The target was a pectinesterase inhibitor domain-containing protein from Prunus: MRSLKWIIACLTLFVLSQSRGSVSTDLVEETCHKTTNYDLCVSSLKSDPRSSTADVKGLARIALDQTLTNSVDTQARIARLFNETSDEYIRKGLGTCKDEYDLGVGKITEATKNVILSRFVDARNDVADVADEVNTCEESFSRGGRWRQSPLTDRNNVIVRFAKFTGEIIAILG

The starting design was an 80-residue minibinder: VEDLTLEELVELVREFHRARGRFSRERWLRLARRAPGIMELDEEGLERLIDEVSEESGYDPAHVRRFFRRLRRYYEQLLQ

A model of the two together, with the target as the first chain:
């Protein structure tokens, strides 16, 4: 059996490695267990190499970056779809979606600034606003007297789910 | 406290869209304090109110629904 000095040294190293915010060997999994979509949370955060060394605040910022990237990609898709369609009702819905995604990108930027400044209530409200704006885009195709299938449903669903788990990570902070 | 009237809701929706959805948290909480009857409506009752506000304000029901979703979120914060 190892001497008592080795046991104390191992326990001392373990205690020192337990710096604030590093109790678990996998903070991503611990954090994502506190969200309502564990699988998406884990797969999304672990796809970013910065997550392996981030604290919870860093994980929130990474999730916001990913939400922003998906939203900007969707802005480009909206513009392409608008140029490719002549259907009056699809174009009207895409016009609404352009306005809502422009607002949403702004809110993600505000949420990032608020997380950096530790204004977590404001950041959670910013992220919840993103989900509202994306849902307004989706709903714009099913109202107004002439129904159309939304061309953005899959994109909108992804972003709503990102906004949701991002807001849940921010809620851990305050 | 008396609930927000239809006339007030129509004007608030107009202000909300002119402000590009940027009411302060403090303003939302003040509005929420005047919304308990509205926030207790069932889905059918809320949809009728949204349609009525949409017709009077001229905004698409989707935009009006965004206003009420946000009001509900702040109402829930007020209850906590």
């Amino acid at each position: 059996m190892r001497s008592l000095k080795w046991i104390i040294a191992c326990l001392t190293l373990f205690v020192l490695s337990q710096s604030r915010g590093s109790v678990s060997t996998d903070l991503v999994e611990e954090t994502c267990h506190k969200t309502t979509n564990y699988d998406l949370c884990v797969s999304s955060l672990k796809s970013d190499p910065r997550s392996s060394t981030a604290d919870v605040k860093g994980l929130a910022r990474i999730a916001l970056d990913q939400t922003l990237t998906n939203s900007v990609d969707t802005q480009a898709r909206i513009a392409r779809l608008f140029n490719e369609t002549s259907d009056e009702y699809i174009r009207k819905g895409l016009g609404t979606c352009k306005d809502e995604y422009d607002l949403g990108v702004g809110k993600i930027t505000e949420a990032t600034k608020n997380v950096i400044l530790s204004r977590f209530v404001d950041a959670r409200n910013d992220v919840a606003d993103v989900a509202d704006e994306v849902n307004t885009c989706e709903e714009s195709f099913s109202r107004g007297g002439r129904w159309r299938q939304s061309p953005l449903t899959d994109r909108n669903n992804v972003i709503v789910r990102f906004a949701k788990f991002t807001g849940e990570i921010i809620a851990i902070l305050g | 406290v008396e609930d927000l009237t239809l006339e007030e809701l129509v004007e608030l929706v107009r202000e909300f869209h002119r402000a590009r959805g940027r009411f302060s948290r403090e303003r939302w909480l003040r509005l929420a304090r005047r919304a308990p009857g509205i926030m207790e409506l069932d889905e059918e009752g809320l949809e009728r109110l949204i349609d009525e506000v949409s017709e009077e304000s001229g905004y698409d029901p989707a935009h009006v629904r965004r206003f009420f979703r946000r009001l509900r979120r702040y109402y829930e914060q007020l209850l906590q």

The site was a largely helical, acidic face of the target that included E100, D129, D132, E133 and E139. The binder met it mainly through helix 4, where R65, R66, R69, R70 and R73 formed salt bridges and Y74 and Q77 contacted target N125. Outside that helix, binder R20 and R25 rested against target L103 and V121, respectively. All structures and outcomes described here were computed, and none was confirmed by experiment.

## Design 1: R66K

R66K, in binder helix 4, was predicted to boost binding greatly over the starting design. The arginine had formed a salt bridge with target E100 and lain against E133. The lysine kept the bridge to E100, added one to E133 and also contacted T136. Both residues are positive, so the gain probably came from fit, with lysine's compact charged tip sitting more easily between the glutamates. K66 was carried forward.

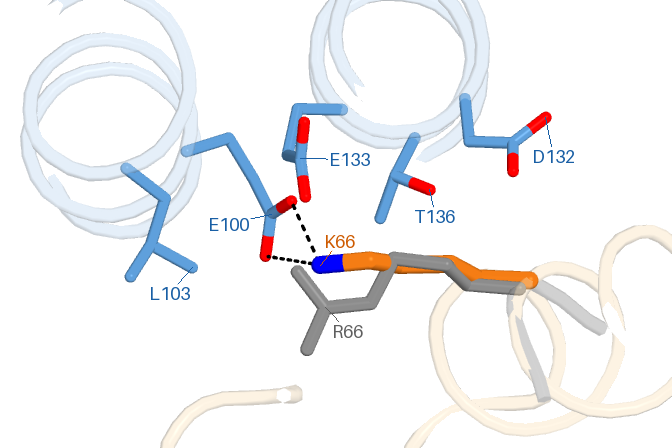
R66K with target E100, E133 and T136, showing the old side chain in gray, the new one in orange and target residues in blue. Here and below, any dashes link polar atoms that lie close in one sampled model; the text follows the consensus of the predictions, so the two can differ.

## Design 2: A62G

A62G, earlier in helix 4, scored below the best design so far and was dropped. The alanine's methyl group had rested against target E139, whereas glycine only grazed T136 and R143. Losing that small contact may have mattered, as may glycine's tendency to destabilize a helix.

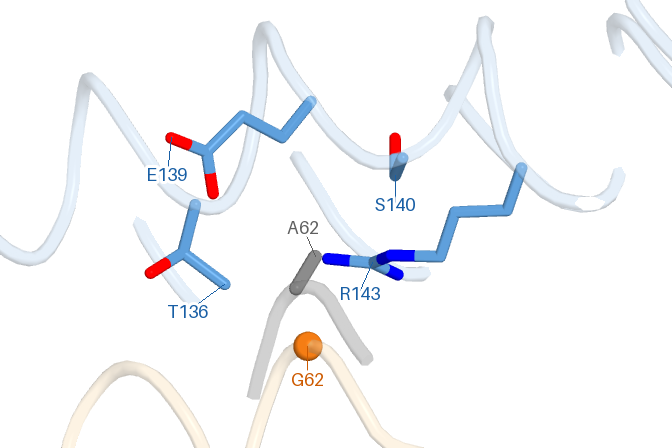
A62G beside target T136, E139 and R143.

## Design 3: R69Q

With R69Q in helix 4, predicted affinity was lower. The arginine had formed a salt bridge with target E139 and leaned on D132, but the shorter, neutral glutamine hardly reached either. Binder A62 also lost its contact with E139. The position appeared to need charge, reach or both, and R69 stayed.

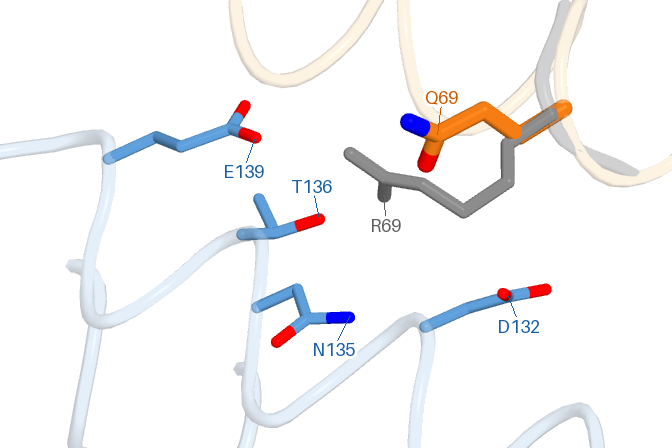
R69Q with target D132, T136 and E139.

## Design 4: D60Y

D60Y, in the binder loop before helix 4, was predicted to be tolerated, with binding about unchanged. The aspartate had only brushed target K92, while the tyrosine lay against target R143. Aromatic rings often sit well against arginine, but this contact brought no evident net benefit, and the edit was not kept.

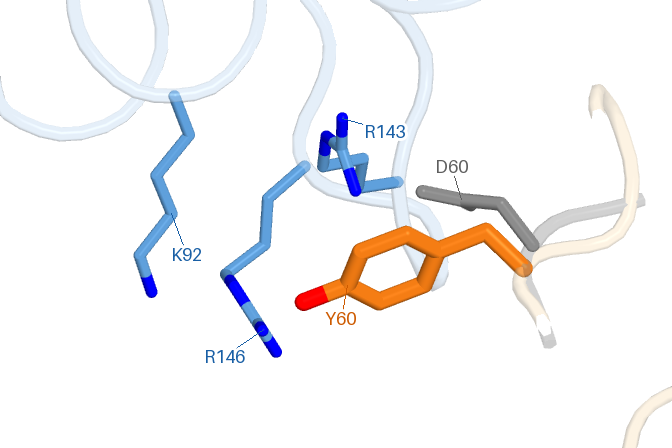
D60Y near target K92, R143 and R146.

## Design 5: R25K

R25K, in helix 2, was predicted to diminish binding. The arginine had lain against target V121, whereas lysine made only glancing contact with V121 and D122. Since the charge was preserved, arginine's length and broad, flat end probably mattered for covering the valine. R25 was retained.

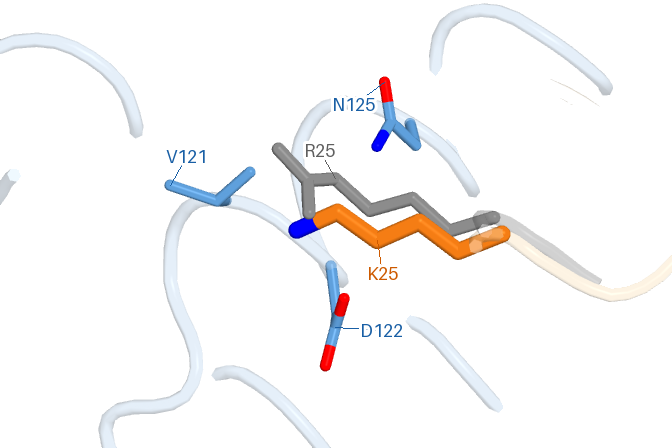
R25K beside target V121, D122 and N125.

## Design 6: R70K

R70K, in the middle of helix 4, scored far below the best design so far and was discarded. The arginine had formed salt bridges with target D129, D132 and E133. Lysine kept them all, while its close side-chain contact moved from D129 to D132, so the contacts did not explain a loss this large. Possibly arginine's wider array of hydrogen-bond donors served the clustered carboxylates better.

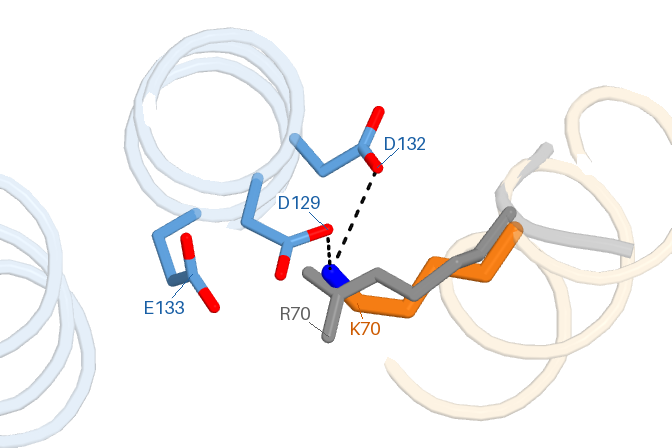
R70K with target D129, D132 and E133.

## Design 7: R70E

R70E reversed the charge at the same position and was predicted to be severely damaging. The bridges to target D129, D132 and E133 disappeared. The glutamate paired with target K107 but lay near the negative D129, and the binder shifted on the target, plausibly through repulsion.

In the new placement, binder F16, R20 and H63 gained contacts with target L103, D102 and D99, respectively, while binder A62, R65 and R69 all lost hold of target E139. The new contacts evidently did not compensate, and the edit was dropped.

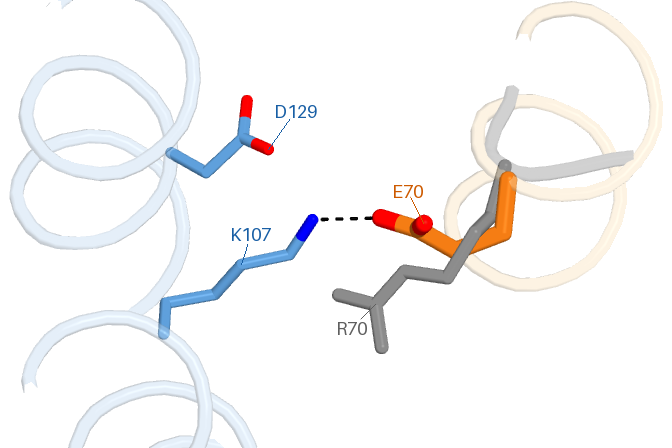
R70E with target K107 and D129, the old binder superimposed on the new pose.

## Design 8: R70L

Predicted affinity was much lower with R70L, which put a hydrophobic side chain at this helix 4 position. The binder could not be placed reliably, so its new contacts could not be read. Leucine has no way to replace arginine's salt bridges to target D129, D132 and E133, a likely reason for the loss. R70 stayed.

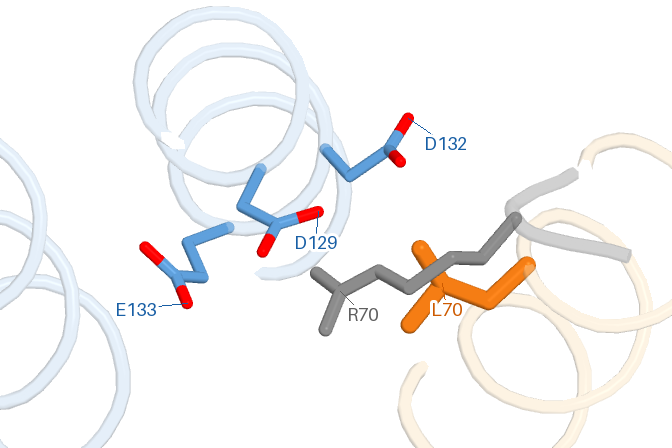
R70L alongside target D129, D132 and E133.

## Design 9: H63R

H63R, near the start of helix 4, was predicted to be advantageous. The histidine had scarcely touched target E100 and T136, whereas arginine formed salt bridges with D99 and E100. A longer, reliably charged side chain seemed to make better use of this acidic patch. Binder R70 came close to the positive target K107, but any repulsion did not cancel the gain. R63 was carried forward with K66.

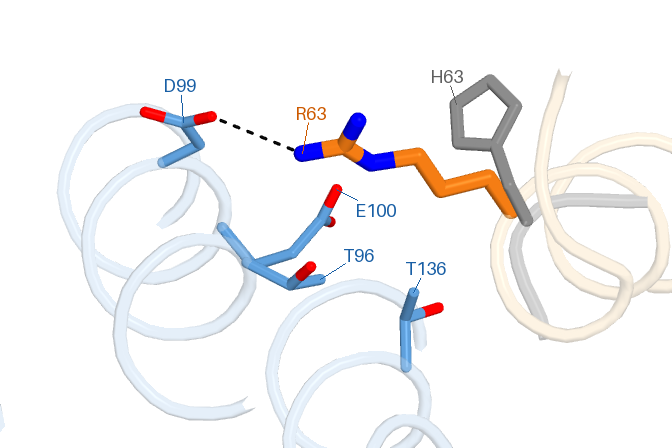
H63R with target D99, E100 and T136.

## Design 10: R65A

R65A, in helix 4, scored about level with the best design so far. The salt bridge to target E139 was lost, and the alanine sat against target R143. Elsewhere, binder K66 gained contact with target T136, and binder R69 gained a hydrogen bond to the backbone of target D132 while nearing the positive R143. Either the lost bridge contributed little or these adjustments offset it. The edit was not kept.

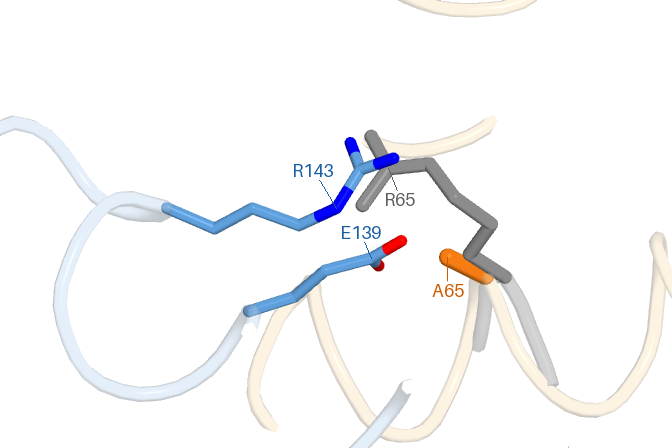
R65A beside target E139 and R143.

## Design 11: R70N

R70N, in helix 4, was predicted to diminish binding sharply. In place of arginine's salt bridges to target D129, D132 and E133, asparagine made only faint contact with the aspartates. Binder R25 also came away from target V121. A short, neutral side chain appeared inadequate here despite being polar, and R70 was retained.

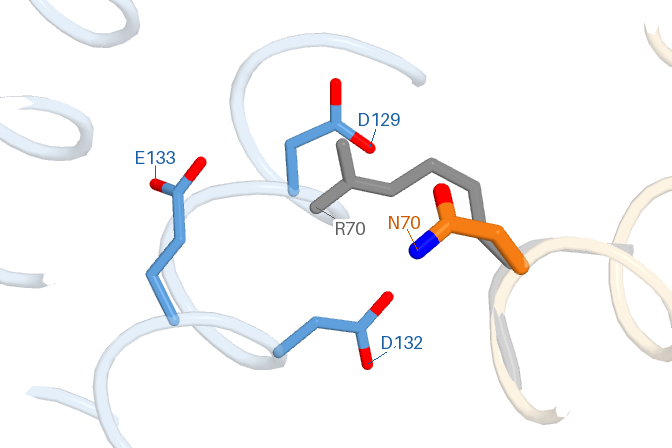
R70N with target D129, D132 and E133.

## Design 12: R73D

R73D, a turn further along helix 4, scored far below the best design so far. The arginine had bridged to target D129 and D132, rested on A128 and hydrogen-bonded to the backbone of N125. The aspartate paired with target R124 instead. The disruption spread, as binder R25, R63 and R65 lost contacts with target V121, E100 and E139, respectively. A negative charge facing the target's aspartates probably unsettled the wider interface, and the edit was discarded.

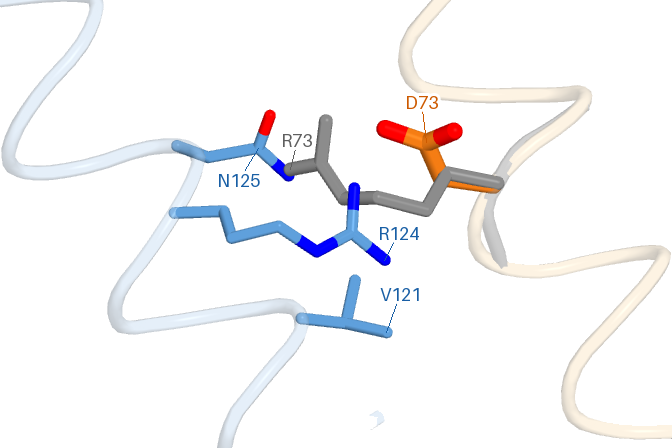
R73D with target V121, R124 and N125, the old binder superimposed on the new pose.

## Design 13: R70V

R70V, in helix 4, was predicted to be highly damaging and was dropped. Valine made none of arginine's salt bridges and only skimmed target D132. Binder R63 also lost its bridge to target E100, and binder K66 its contact with D132. Valine's branching is unfavorable in helices, but the missing arginine was the simpler explanation, given how the other replacements had fared.

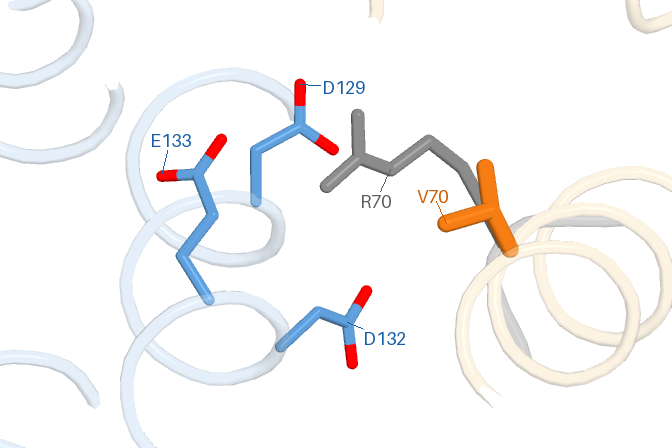
R70V near target D129, D132 and E133.

## Design 14: D60E

Predicted affinity was higher with D60E, in the loop before helix 4. The aspartate had held no consistent contact with the target, whereas glutamate hydrogen-bonded to target T96 and formed a salt bridge with R143. The extra methylene group apparently brought the same charge within reach of these partners. The gain came despite binder R22 approaching the positive target K107. E60 was carried forward with R63 and K66.

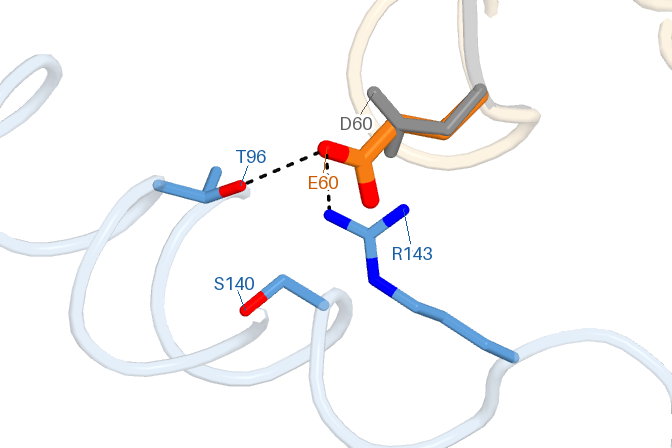
D60E with target T96, S140 and R143.

## Design 15: E60R

E60R reversed the charge at that loop position and scored below the best design so far. Arginine kept a hydrogen bond to target T96 and added one to the backbone of K92. It also lay against target R143, but as a like charge where glutamate had formed a salt bridge. That exchange probably outweighed the added hydrogen bond, and E60 stayed.

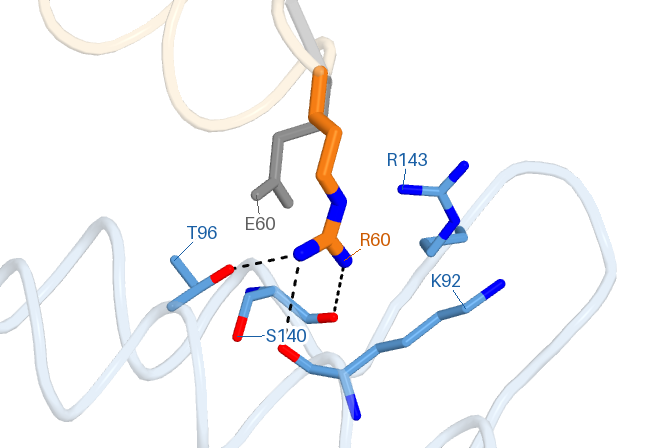
E60R beside target K92, T96 and R143.

## Design 16: E60V

E60V, in the same loop, was predicted to diminish binding and was not kept. Valine lost the hydrogen bond to target T96 and the salt bridge to R143, and found no lasting contact in their place. This supported the inference that glutamate's value lay in its polar interactions.

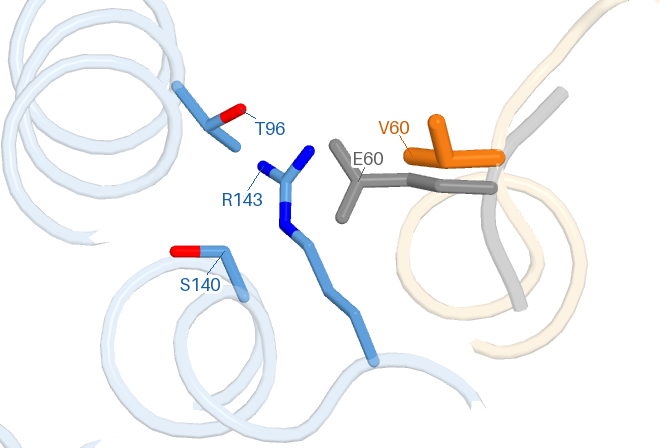
E60V with target T96, S140 and R143.

## Design 17: R73K

With R73K in helix 4, predicted affinity was much lower. Lysine kept the salt bridge to target D129 but lost the bridge to D132 and the contact with A128. Binder Y74 and Q77 also parted from target N125. Arginine's broad charged group appeared to span the aspartates and hold this end of the helix against the target, which charge alone did not achieve. R73 was retained.

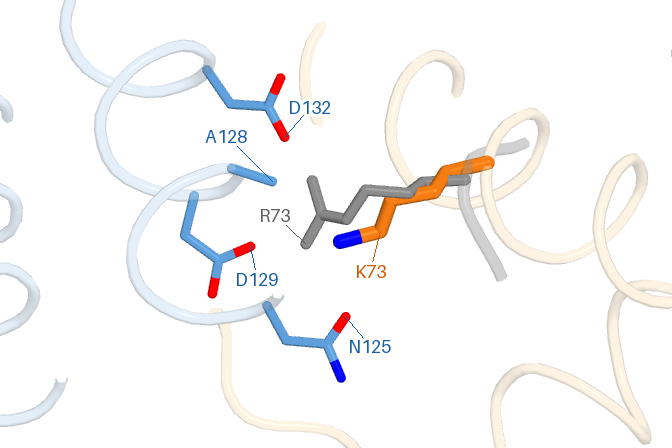
R73K with target N125, A128, D129 and D132.

## The final design

The best design overall was design 14, which combined D60E, H63R and R66K: VEDLTLEELVELVREFHRARGRFSRERWLRLARRAPGIMELDEEGLERLIDEVSEESGYEPARVRKFFRRLRRYYEQLLQ

It scored far above the starting design, and its interface was predicted with confidence.

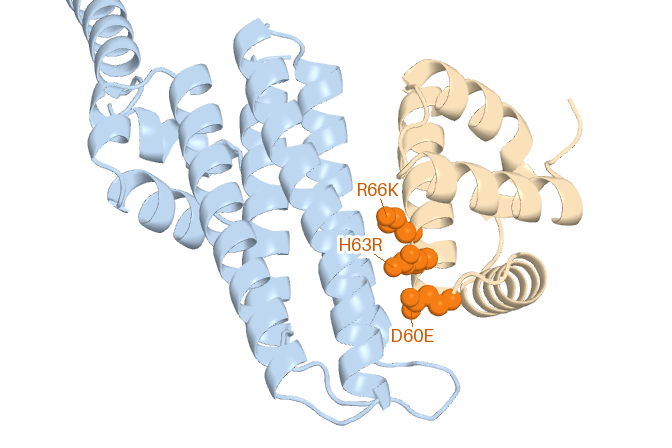
The whole final complex, with the target in pale blue, the binder in pale orange and the side chains changed by D60E, H63R and R66K as orange spheres.

## What this target wants from a binder

The predictions favored a positively charged helix laid along the target's acidic face, anchored by binder R70 against target D129, D132 and E133 and by binder R73 against D129 and D132. Every replacement tried at either position, even lysine, carried a large predicted cost. Arginine was also preferred to glutamine at binder position 69, facing target D132 and E139, to histidine at 63, facing target D99 and E100, and to lysine at 25, over target V121. At binder position 66, between target E100 and E133, lysine was strongly favored over arginine, so the two basic residues were not interchangeable in either direction.

Binder position 60 did best with glutamate, which was long enough to reach target T96 and R143. Position 65 accepted alanine and looked less constrained. Binder Y74 and Q77 contacted target N125, and binder R20 contacted target L103, but none was edited, so their preferences remained unknown.

The predictions argued against glycine at binder position 62, against trading the glutamate at 60 for arginine or valine, and above all against giving up the arginines at 70 and 73.